Student: The target is UPF0102 protein KC933_25315 from Myxococcia, possibly just one domain of it: MPSPTQTFGYAQEMVAEDHLIRAGYHIIERNWRAAGAEIDRVAWDGEILCFVEVRARSRRDYGRPEETVGRAKQRHVVRAATAFLMAFAPGALPMVRFDVVSVQPTPDGEWAVSLFKDAFDAGH

The starting design is this 68-residue minibinder: MEERFRTLVRLGRGLARESERSNPELAEELRFHADRLERLVDEGAPPEVLERAEEEALEYVRAALRSQ

This is the structural model for those sequences.
């Protein structure tokens, strides 16, 4: 049984995943680890292979502008994604994208979920 | 067809930035091959040329992943 903190993190990840599925994504991996980093979700959005970071915001952040994923984290995610591609698609690389899903509780006790397609680029 | 090569260019540059401190020689190779592949794509090089450049770039990508 997950701890209360792990249960809270699971809830946010499941909310994000449900949002992705409703947006038409096909999830193929969860919490994939390689090369010293972790990818929260790997999913197809049509023919684009997406590496998705789930960001949980606190209620204290309600209404604030979204913070971007930091450059160090971006580099680690890119490295893990490259390792995934070498293991999964060694012959022909698909089109890839790095997406962010932001999950924030609302005053009503619900979840506000935002999907940011192409939130950062591998080459920067 | 072009998109897969541009995907590799972006990944190679990302790994080069990650490798700059730990393995500057590998970072230089990654950048060189990414830059060359991008130029060849932009110029509309024949598929055979693009595929050779792609394979050469992949050699260094694989090396970077093993160095961790």
């Amino acid at each position: 049984m997950p701890s209360p903190t792990q249960t809270f993190g699971y809830a946010q990840e499941m909310v994000a995943e449900d949002h992705l599925i409703r947006a038409g994504y096909h999830i193929i991996e969860r919490n994939w680890r390689a090369a010293g980093a972790e990818i929260d979700r790997v999913a197809w959005d049509g023919e684009i292979l997406c590496f998705v970071e789930v960001r949980a915001r606190s209620r204290r952040d309600y209404g604030r502008p979204e913070e971007t994923v930091g450059r160090a984290k971006q580099r680690h995610v890119v490295r893990a994604a490259t390792a995934f591609l070498m293991a999964f698609a060694p012959g022909a690389l698909p089109m890839v994208r790095f997406d962010v899903v932001s999950v924030q509780p609302t005053p009503d006790g619900e979840w506000a979920v935002s999907l940011f397609k192409d939130a950062f680029d591998a080459g920067h | 067809m072009e998109e897969r090569f541009r995907t590799l260019v972006r990944l190679g540059r990302g790994l080069a930035r990650e490798s700059e401190r730990s393995n500057p020689e590998l970072a230089e190779e990654l950048r060189f091959h990414a830059d060359r592949l991008e130029r060849l794509v932009d110029e509309g090089a024949p598929p055979e040329v693009l595929e050779r450049a792609e394979e050469e770039a992949l050699e260094y990508v694989r090396a970077a992943l093993r160095s961790q």

How does it sit?

Tutor: All structures and binding effects here are computed predictions, with no experimental measurements behind them. The binder uses its first and third helices. On helix 1, Glu3 rests on target Met95, Arg4 and Leu8 on target Leu93, and Leu15 on target Arg79. Thr7 and Arg17 hydrogen-bond to the target's backbone, and Arg10 forms a salt bridge with its Asp121. On helix 3, Leu58, Val61 and Leu65 gather around target Met86, while Ala64 and the terminal Gln68 meet target Arg79.

Student: Each round mutates the template, the best binder so far. What does Leu58Asn do in the first?

Tutor: It is predicted to impair binding. Leu58 lies against target Met86, and with asparagine the binder has no reliable placement. A polar amide is probably a poor partner for that greasy side chain.

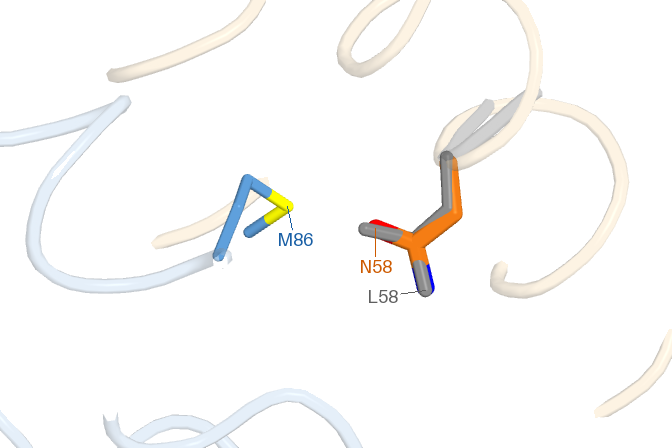
Leu58Asn overlaid on the template's pose near target Met86, with the old side chain gray, the new one orange and target residues blue. Throughout, dashed lines are the polar contacts of just the one model drawn; the text goes by what most predictions agree on, which may be fewer bonds.

Student: What about Glu18Asp, in helix 1?

Tutor: This outperforms the template in silico. Glu18 only grazes target Arg75 and Arg79, whereas Asp18 nestles against Arg75 and forms salt bridges with both. The charge is unchanged, so the shorter side chain seems to position it better. Asp18 is carried forward.

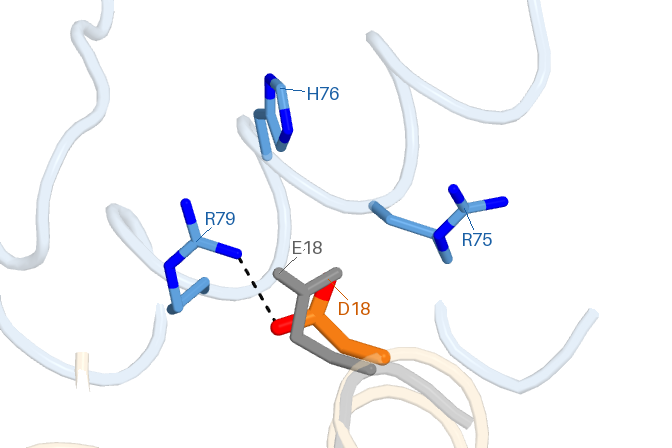
Glu18Asp with target Arg75, His76 and Arg79.

Student: And Arg62Tyr, in helix 3?

Tutor: It underperforms badly in silico. Arg62 has no lasting contact with the target, yet the tyrosine variant finds no dependable pose. The contacts don't explain this.

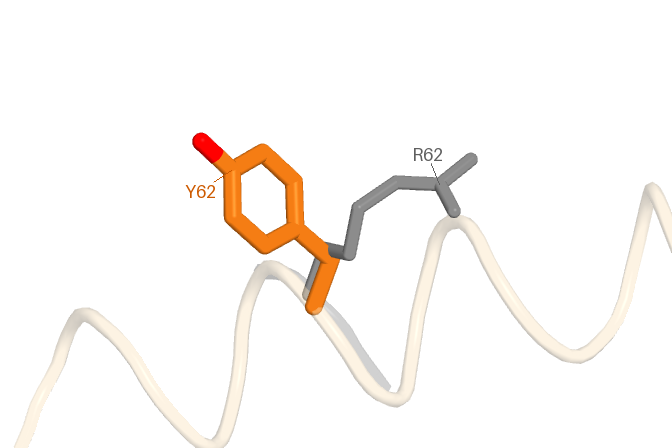
Arg62Tyr overlaid on the template's pose, with no target residue close enough to draw.

Student: How do Leu8Val and Arg13Lys fare together?

Tutor: The pair is predicted to impair binding severely. In the template, Leu8 leans on target Leu93 and Arg13 just brushes target Gly123; the variant's placement is uncertain. Valine is shorter and less suited to a helix than leucine, which may matter, but this round cannot separate the mutations.

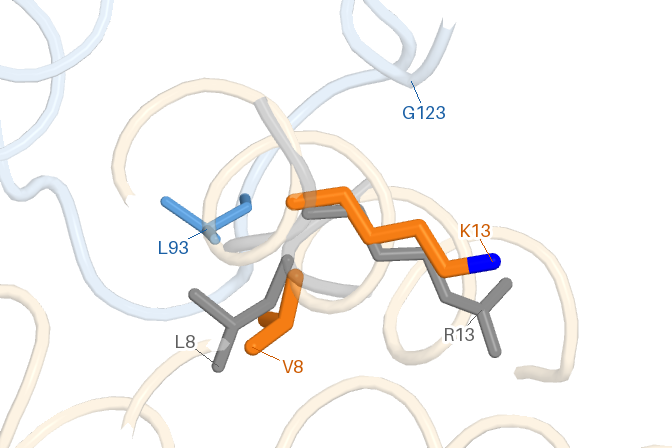
Leu8Val and Arg13Lys with target Leu93 and Gly123.

Student: What happens with Arg10Ser?

Tutor: Predicted binding is about unchanged. The salt bridge to target Asp121 gives way to hydrogen bonding with the backbone of target Gly123, while the binder's Val61 and Leu65 lose touch with target Met86. The gains may offset the losses, so that bridge looks replaceable. The template keeps Arg10.

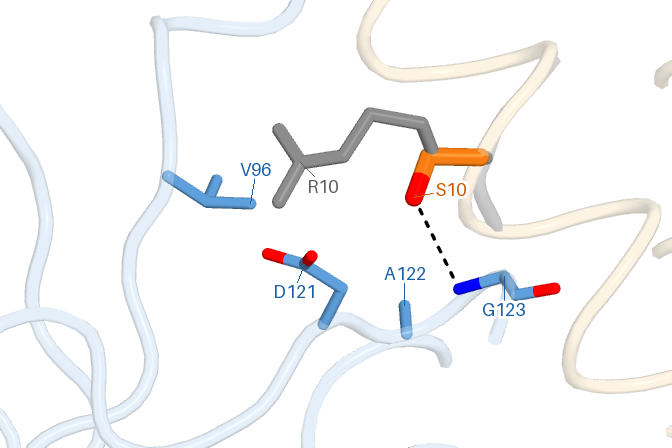
Arg10Ser with target Val96, Asp121, Ala122 and Gly123.

Student: And Arg10His with Asp18Glu?

Tutor: In silico, this falls far below the template. The mutations alter the residues that pair with target Asp121, Arg75 and Arg79, and no trustworthy pose remains. Returning to glutamate probably gives up the earlier gain, but the starting design docks with Glu18, so histidine or the combination may contribute too.

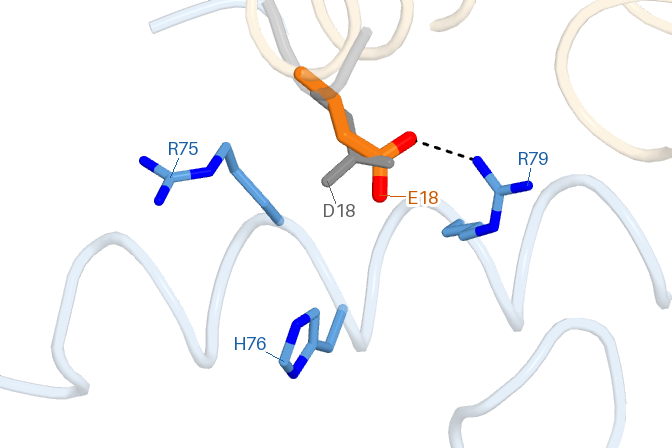
Asp18Glu with target Arg75, His76 and Arg79.

Student: What of Leu8Asn with Leu58Glu?

Tutor: A large impairment of binding is predicted. The leucines that meet target Leu93 and Met86 become polar and charged respectively, and the binder no longer settles reliably. Losing hydrophobic contact on both helices is a plausible cause, though each mutation's share is unknown.

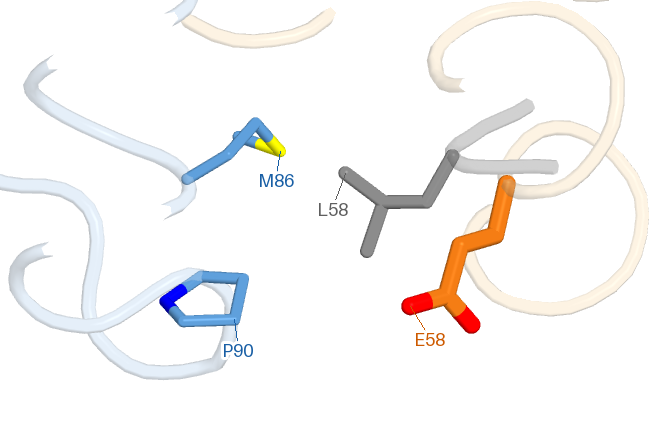
Leu58Glu overlaid on the template's pose near target Met86 and Pro90.

Student: Does Gln68Phe, at the binder's tail, change anything?

Tutor: It underperforms in silico. In this template, Gln68 touches target Ala35 and hydrogen-bonds to its backbone. Phenylalanine lies against target Ala35 and Arg79, but its ring cannot make that bond, and the extra contact apparently fails to compensate.

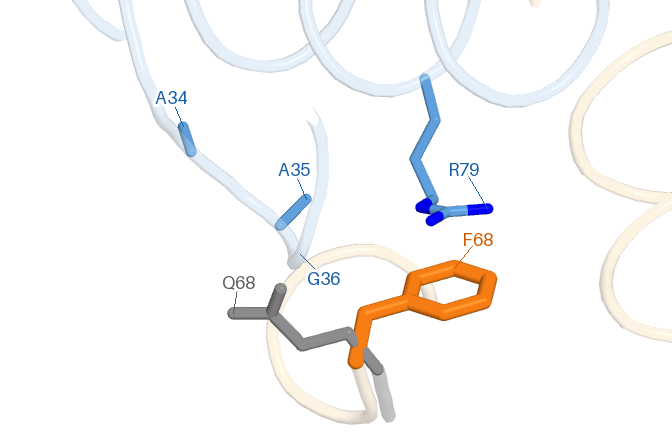
Gln68Phe with target Ala34, Ala35, Gly36 and Arg79.

Student: What about Leu8Thr by itself?

Tutor: It is predicted to impair binding sharply. Leucine's contact with target Leu93 is replaced by no clear docking at all. This isolates position 8, and suggests that a short, polar, beta-branched residue cannot supply the reach or helix support of leucine.

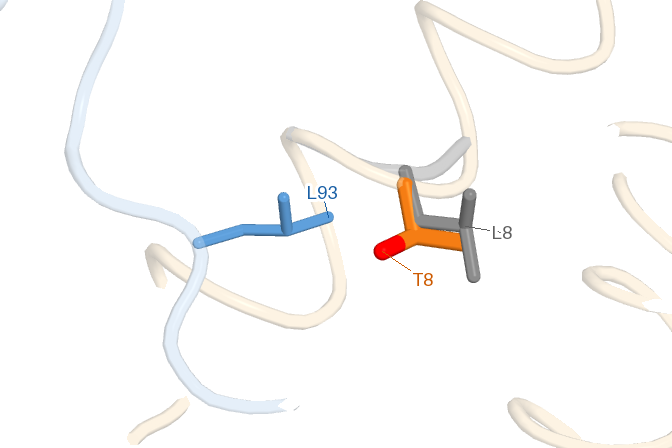
Leu8Thr overlaid on the template's pose near target Leu93.

Student: And Leu11Pro?

Tutor: That underperforms by a wide margin in silico. Leu11 sits against target Thr82, and the proline variant has no dependable placement. Proline lacks the backbone hydrogen a helix needs, so it probably distorts helix 1 as well as removing leucine's contact.

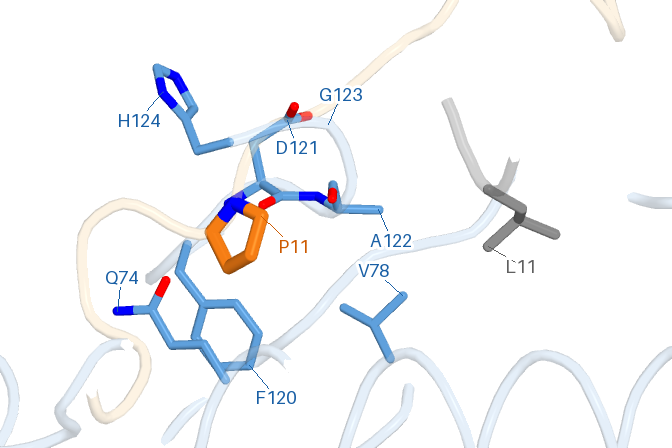
Leu11Pro overlaid on the template's pose near target Gln74, Val78 and Phe120 through His124.

Student: How about Leu8Gln with Arg10Asn?

Tutor: Together they are predicted to impair binding greatly. Neutral amides replace the partners of target Leu93 and Asp121, leaving the pose unresolved. Since position 10 tolerates serine and position 8 does not tolerate threonine, I suspect the loss of Leu8, but asparagine could also hurt.

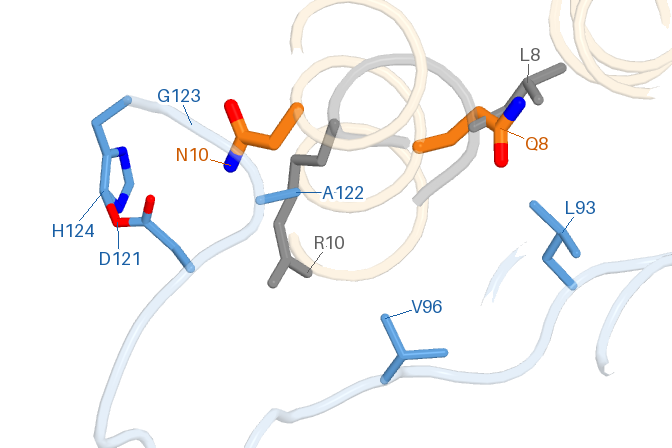
Leu8Gln and Arg10Asn with target Leu93, Val96 and Asp121 through His124.

Student: What does Asp18Val do?

Tutor: In silico it underperforms heavily. Valine cannot form aspartate's salt bridges with target Arg75 and Arg79, and no convincing pose emerges. Taken with the glutamate comparison, this suggests that the site wants both a negative charge and a short side chain.

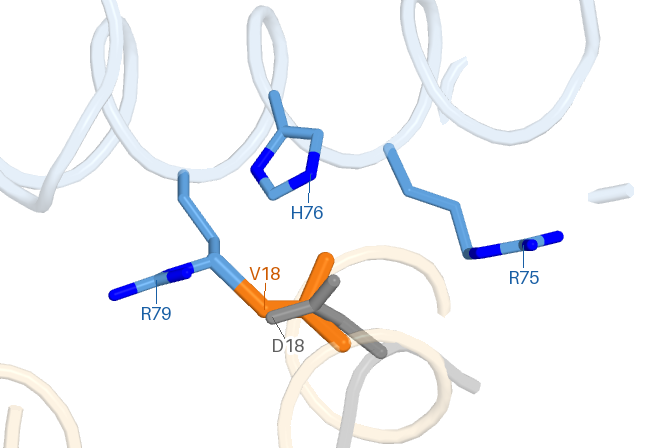
Asp18Val with target Arg75, His76 and Arg79.

Student: And two tyrosines, Leu8Tyr and Leu65Tyr?

Tutor: They are predicted to impair binding substantially. Leu8 meets target Leu93, and Leu65 fits against target Thr82, Ala83 and Met86; with tyrosines, the binder's position is undetermined. The rings may be too bulky or their hydroxyls poorly accommodated, at either site or both.

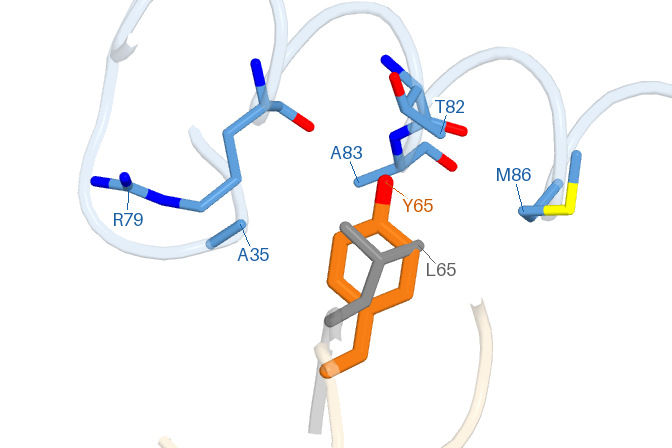
Leu65Tyr overlaid on the template's pose near target Ala35, Arg79, Thr82, Ala83 and Met86.

Student: What about Arg17Leu, in helix 1?

Tutor: This is predicted to improve binding. Arg17 touches target Arg75 and His124 and hydrogen-bonds to the latter's backbone, but it also brings positive charge close to target Arg71. Leucine keeps only the contact with His124. Relief from repulsion probably outweighs the lost hydrogen bond, and Leu17 joins Asp18 in the template.

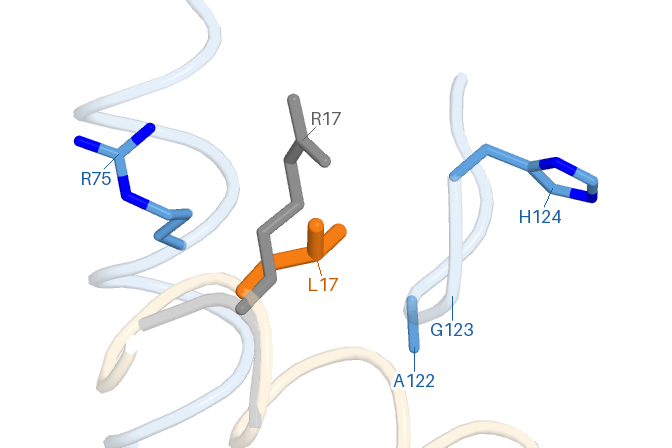
Arg17Leu with target Arg75, Ala122, Gly123 and His124.

Student: How does Arg62Tyr fare on this template?

Tutor: Once more it underperforms badly in silico. There is still no steady target contact to lose, and again the variant cannot be placed with confidence. Arg62 might support the binder's own fold, but that is a guess.

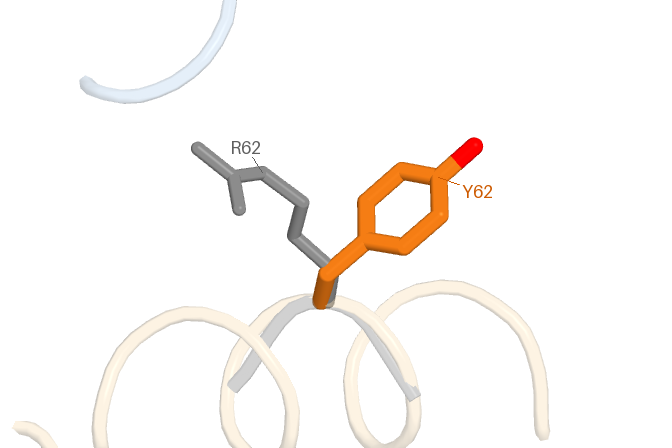
Arg62Tyr overlaid on the template's pose, with no target residue near enough to show.

Student: And Glu3Ile with Ala64Asp?

Tutor: The pair outperforms the template in silico. Glu3 touches target Met95, while Ile3 covers Pro94 as well, a good match for those nonpolar residues. Asp64 keeps alanine's backbone hydrogen bond to target Arg79 and adds a salt bridge to it. Elsewhere, the binder's Leu11 gains contact with target Thr82, Asp18 recovers its bridge to target Arg75, and Ser19 hydrogen-bonds to target Arg79. Neither mutation can be credited alone, and both are carried forward.

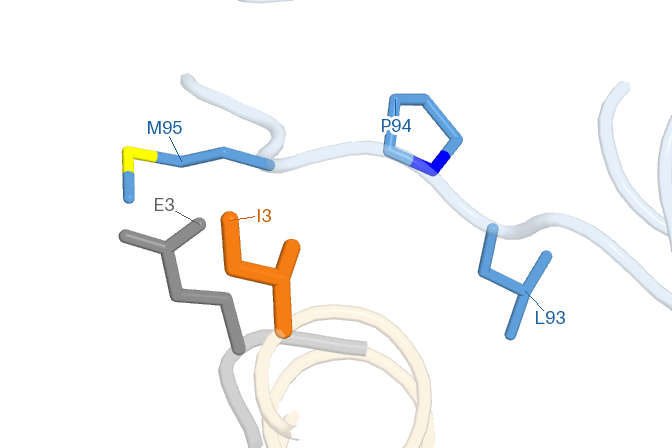
Glu3Ile with target Leu93, Pro94 and Met95.

Student: What does Leu15Phe do?

Tutor: It is predicted to impair binding considerably. Leu15 rests on target Arg79 and Thr82, and phenylalanine reaches Val78 too. However, the binder's Leu17, Ser19 and Gln68 lose their contacts with target His124, Arg79 and Ala35 respectively. The larger ring may wedge the surfaces apart.

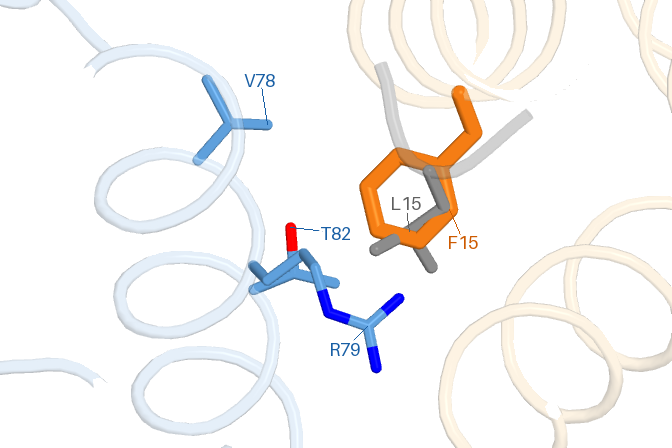
Leu15Phe with target Val78, Arg79 and Thr82.

Student: And Arg4Tyr?

Tutor: In silico, it underperforms by a long way. Tyrosine keeps arginine's contact with target Leu93 and adds Pro94, and the binder's Asp18 moves against target Arg79. But Ile3 loses target Pro94, Asp64 loses its backbone bond to Arg79, and Gln68 leaves target Ala35. The ring seems to displace its neighbour and shift the binder.

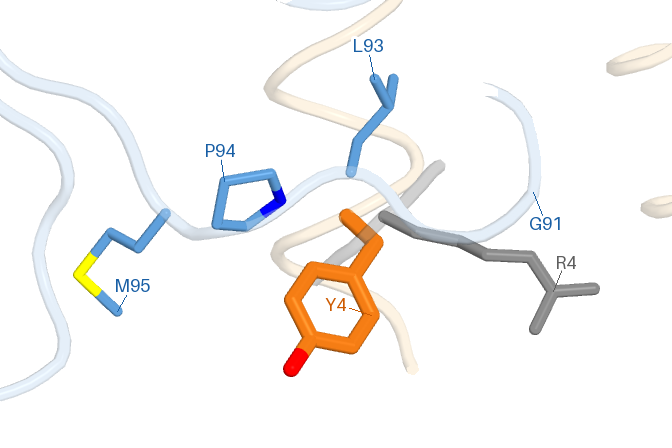
Arg4Tyr with target Gly91, Leu93, Pro94 and Met95.

Student: What about Leu65Phe?

Tutor: It is predicted to impair binding. Phenylalanine stays on target Thr82 and Ala83 but trades Met86 for Arg79. Although the binder's Asp18 gains contact with that arginine, Asp64 loses its backbone bond to it, and Leu17 and Gln68 come off target His124 and Ala35. A ring probably fits this spot less well than leucine does.

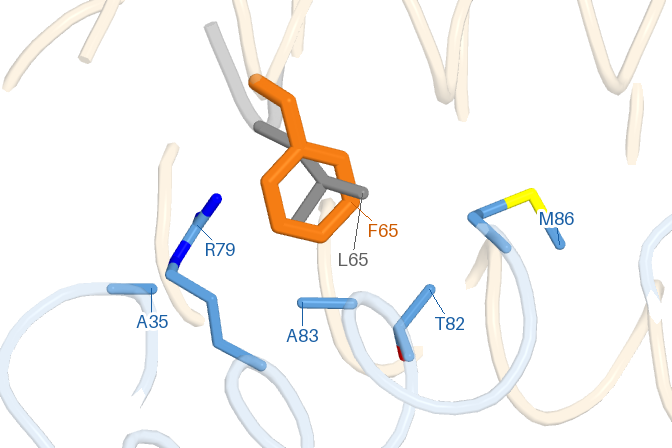
Leu65Phe with target Ala35, Arg79, Thr82, Ala83 and Met86.

Student: Which design comes out best overall?

Tutor: The one carrying Glu3Ile, Arg17Leu, Glu18Asp and Ala64Asp. It far outperforms the starting design in silico, and its interface is predicted with confidence: MEIRFRTLVRLGRGLALDSERSNPELAEELRFHADRLERLVDEGAPPEVLERAEEEALEYVRADLRSQ

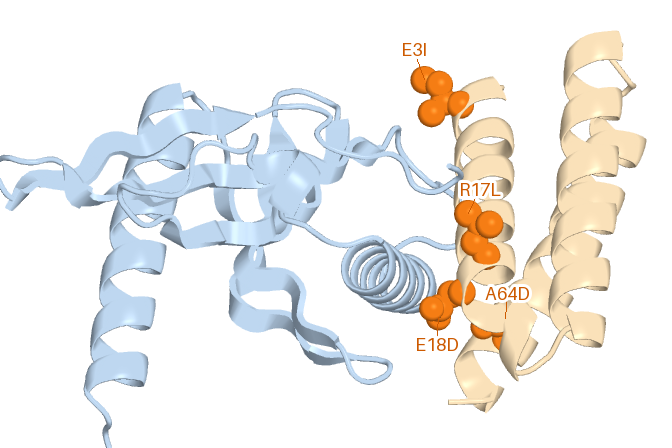
The final complex, with the target pale blue, the binder pale orange and side chains that differ from the start as orange spheres.

Student: So what does this target want from a binder?

Tutor: The predictions favor acidic partners for its Arg75 and Arg79, above all a short aspartate at binder position 18. Asp64 and Ser19 also engage Arg79. At position 17, near target Arg71, they prefer neutral leucine to another positive charge.

They also favor aliphatic side chains on the target's nonpolar patches: Leu8 on its Leu93, Leu11 and Leu15 around its Thr82, and Leu58, Val61 and Leu65 around its Met86. Ile3 suits target Pro94 and Met95, though its predicted benefit is known only together with Asp64. Thr7 and Gln68 can hydrogen-bond to target backbone, while position 10 accepts either arginine or serine.

They disfavor polar replacements for Leu8 or Leu58, proline within helix 1, and the aromatic rings tried at positions 4, 15, 62, 65 and 68. On this surface, a larger side chain can make a new contact while costing better ones elsewhere.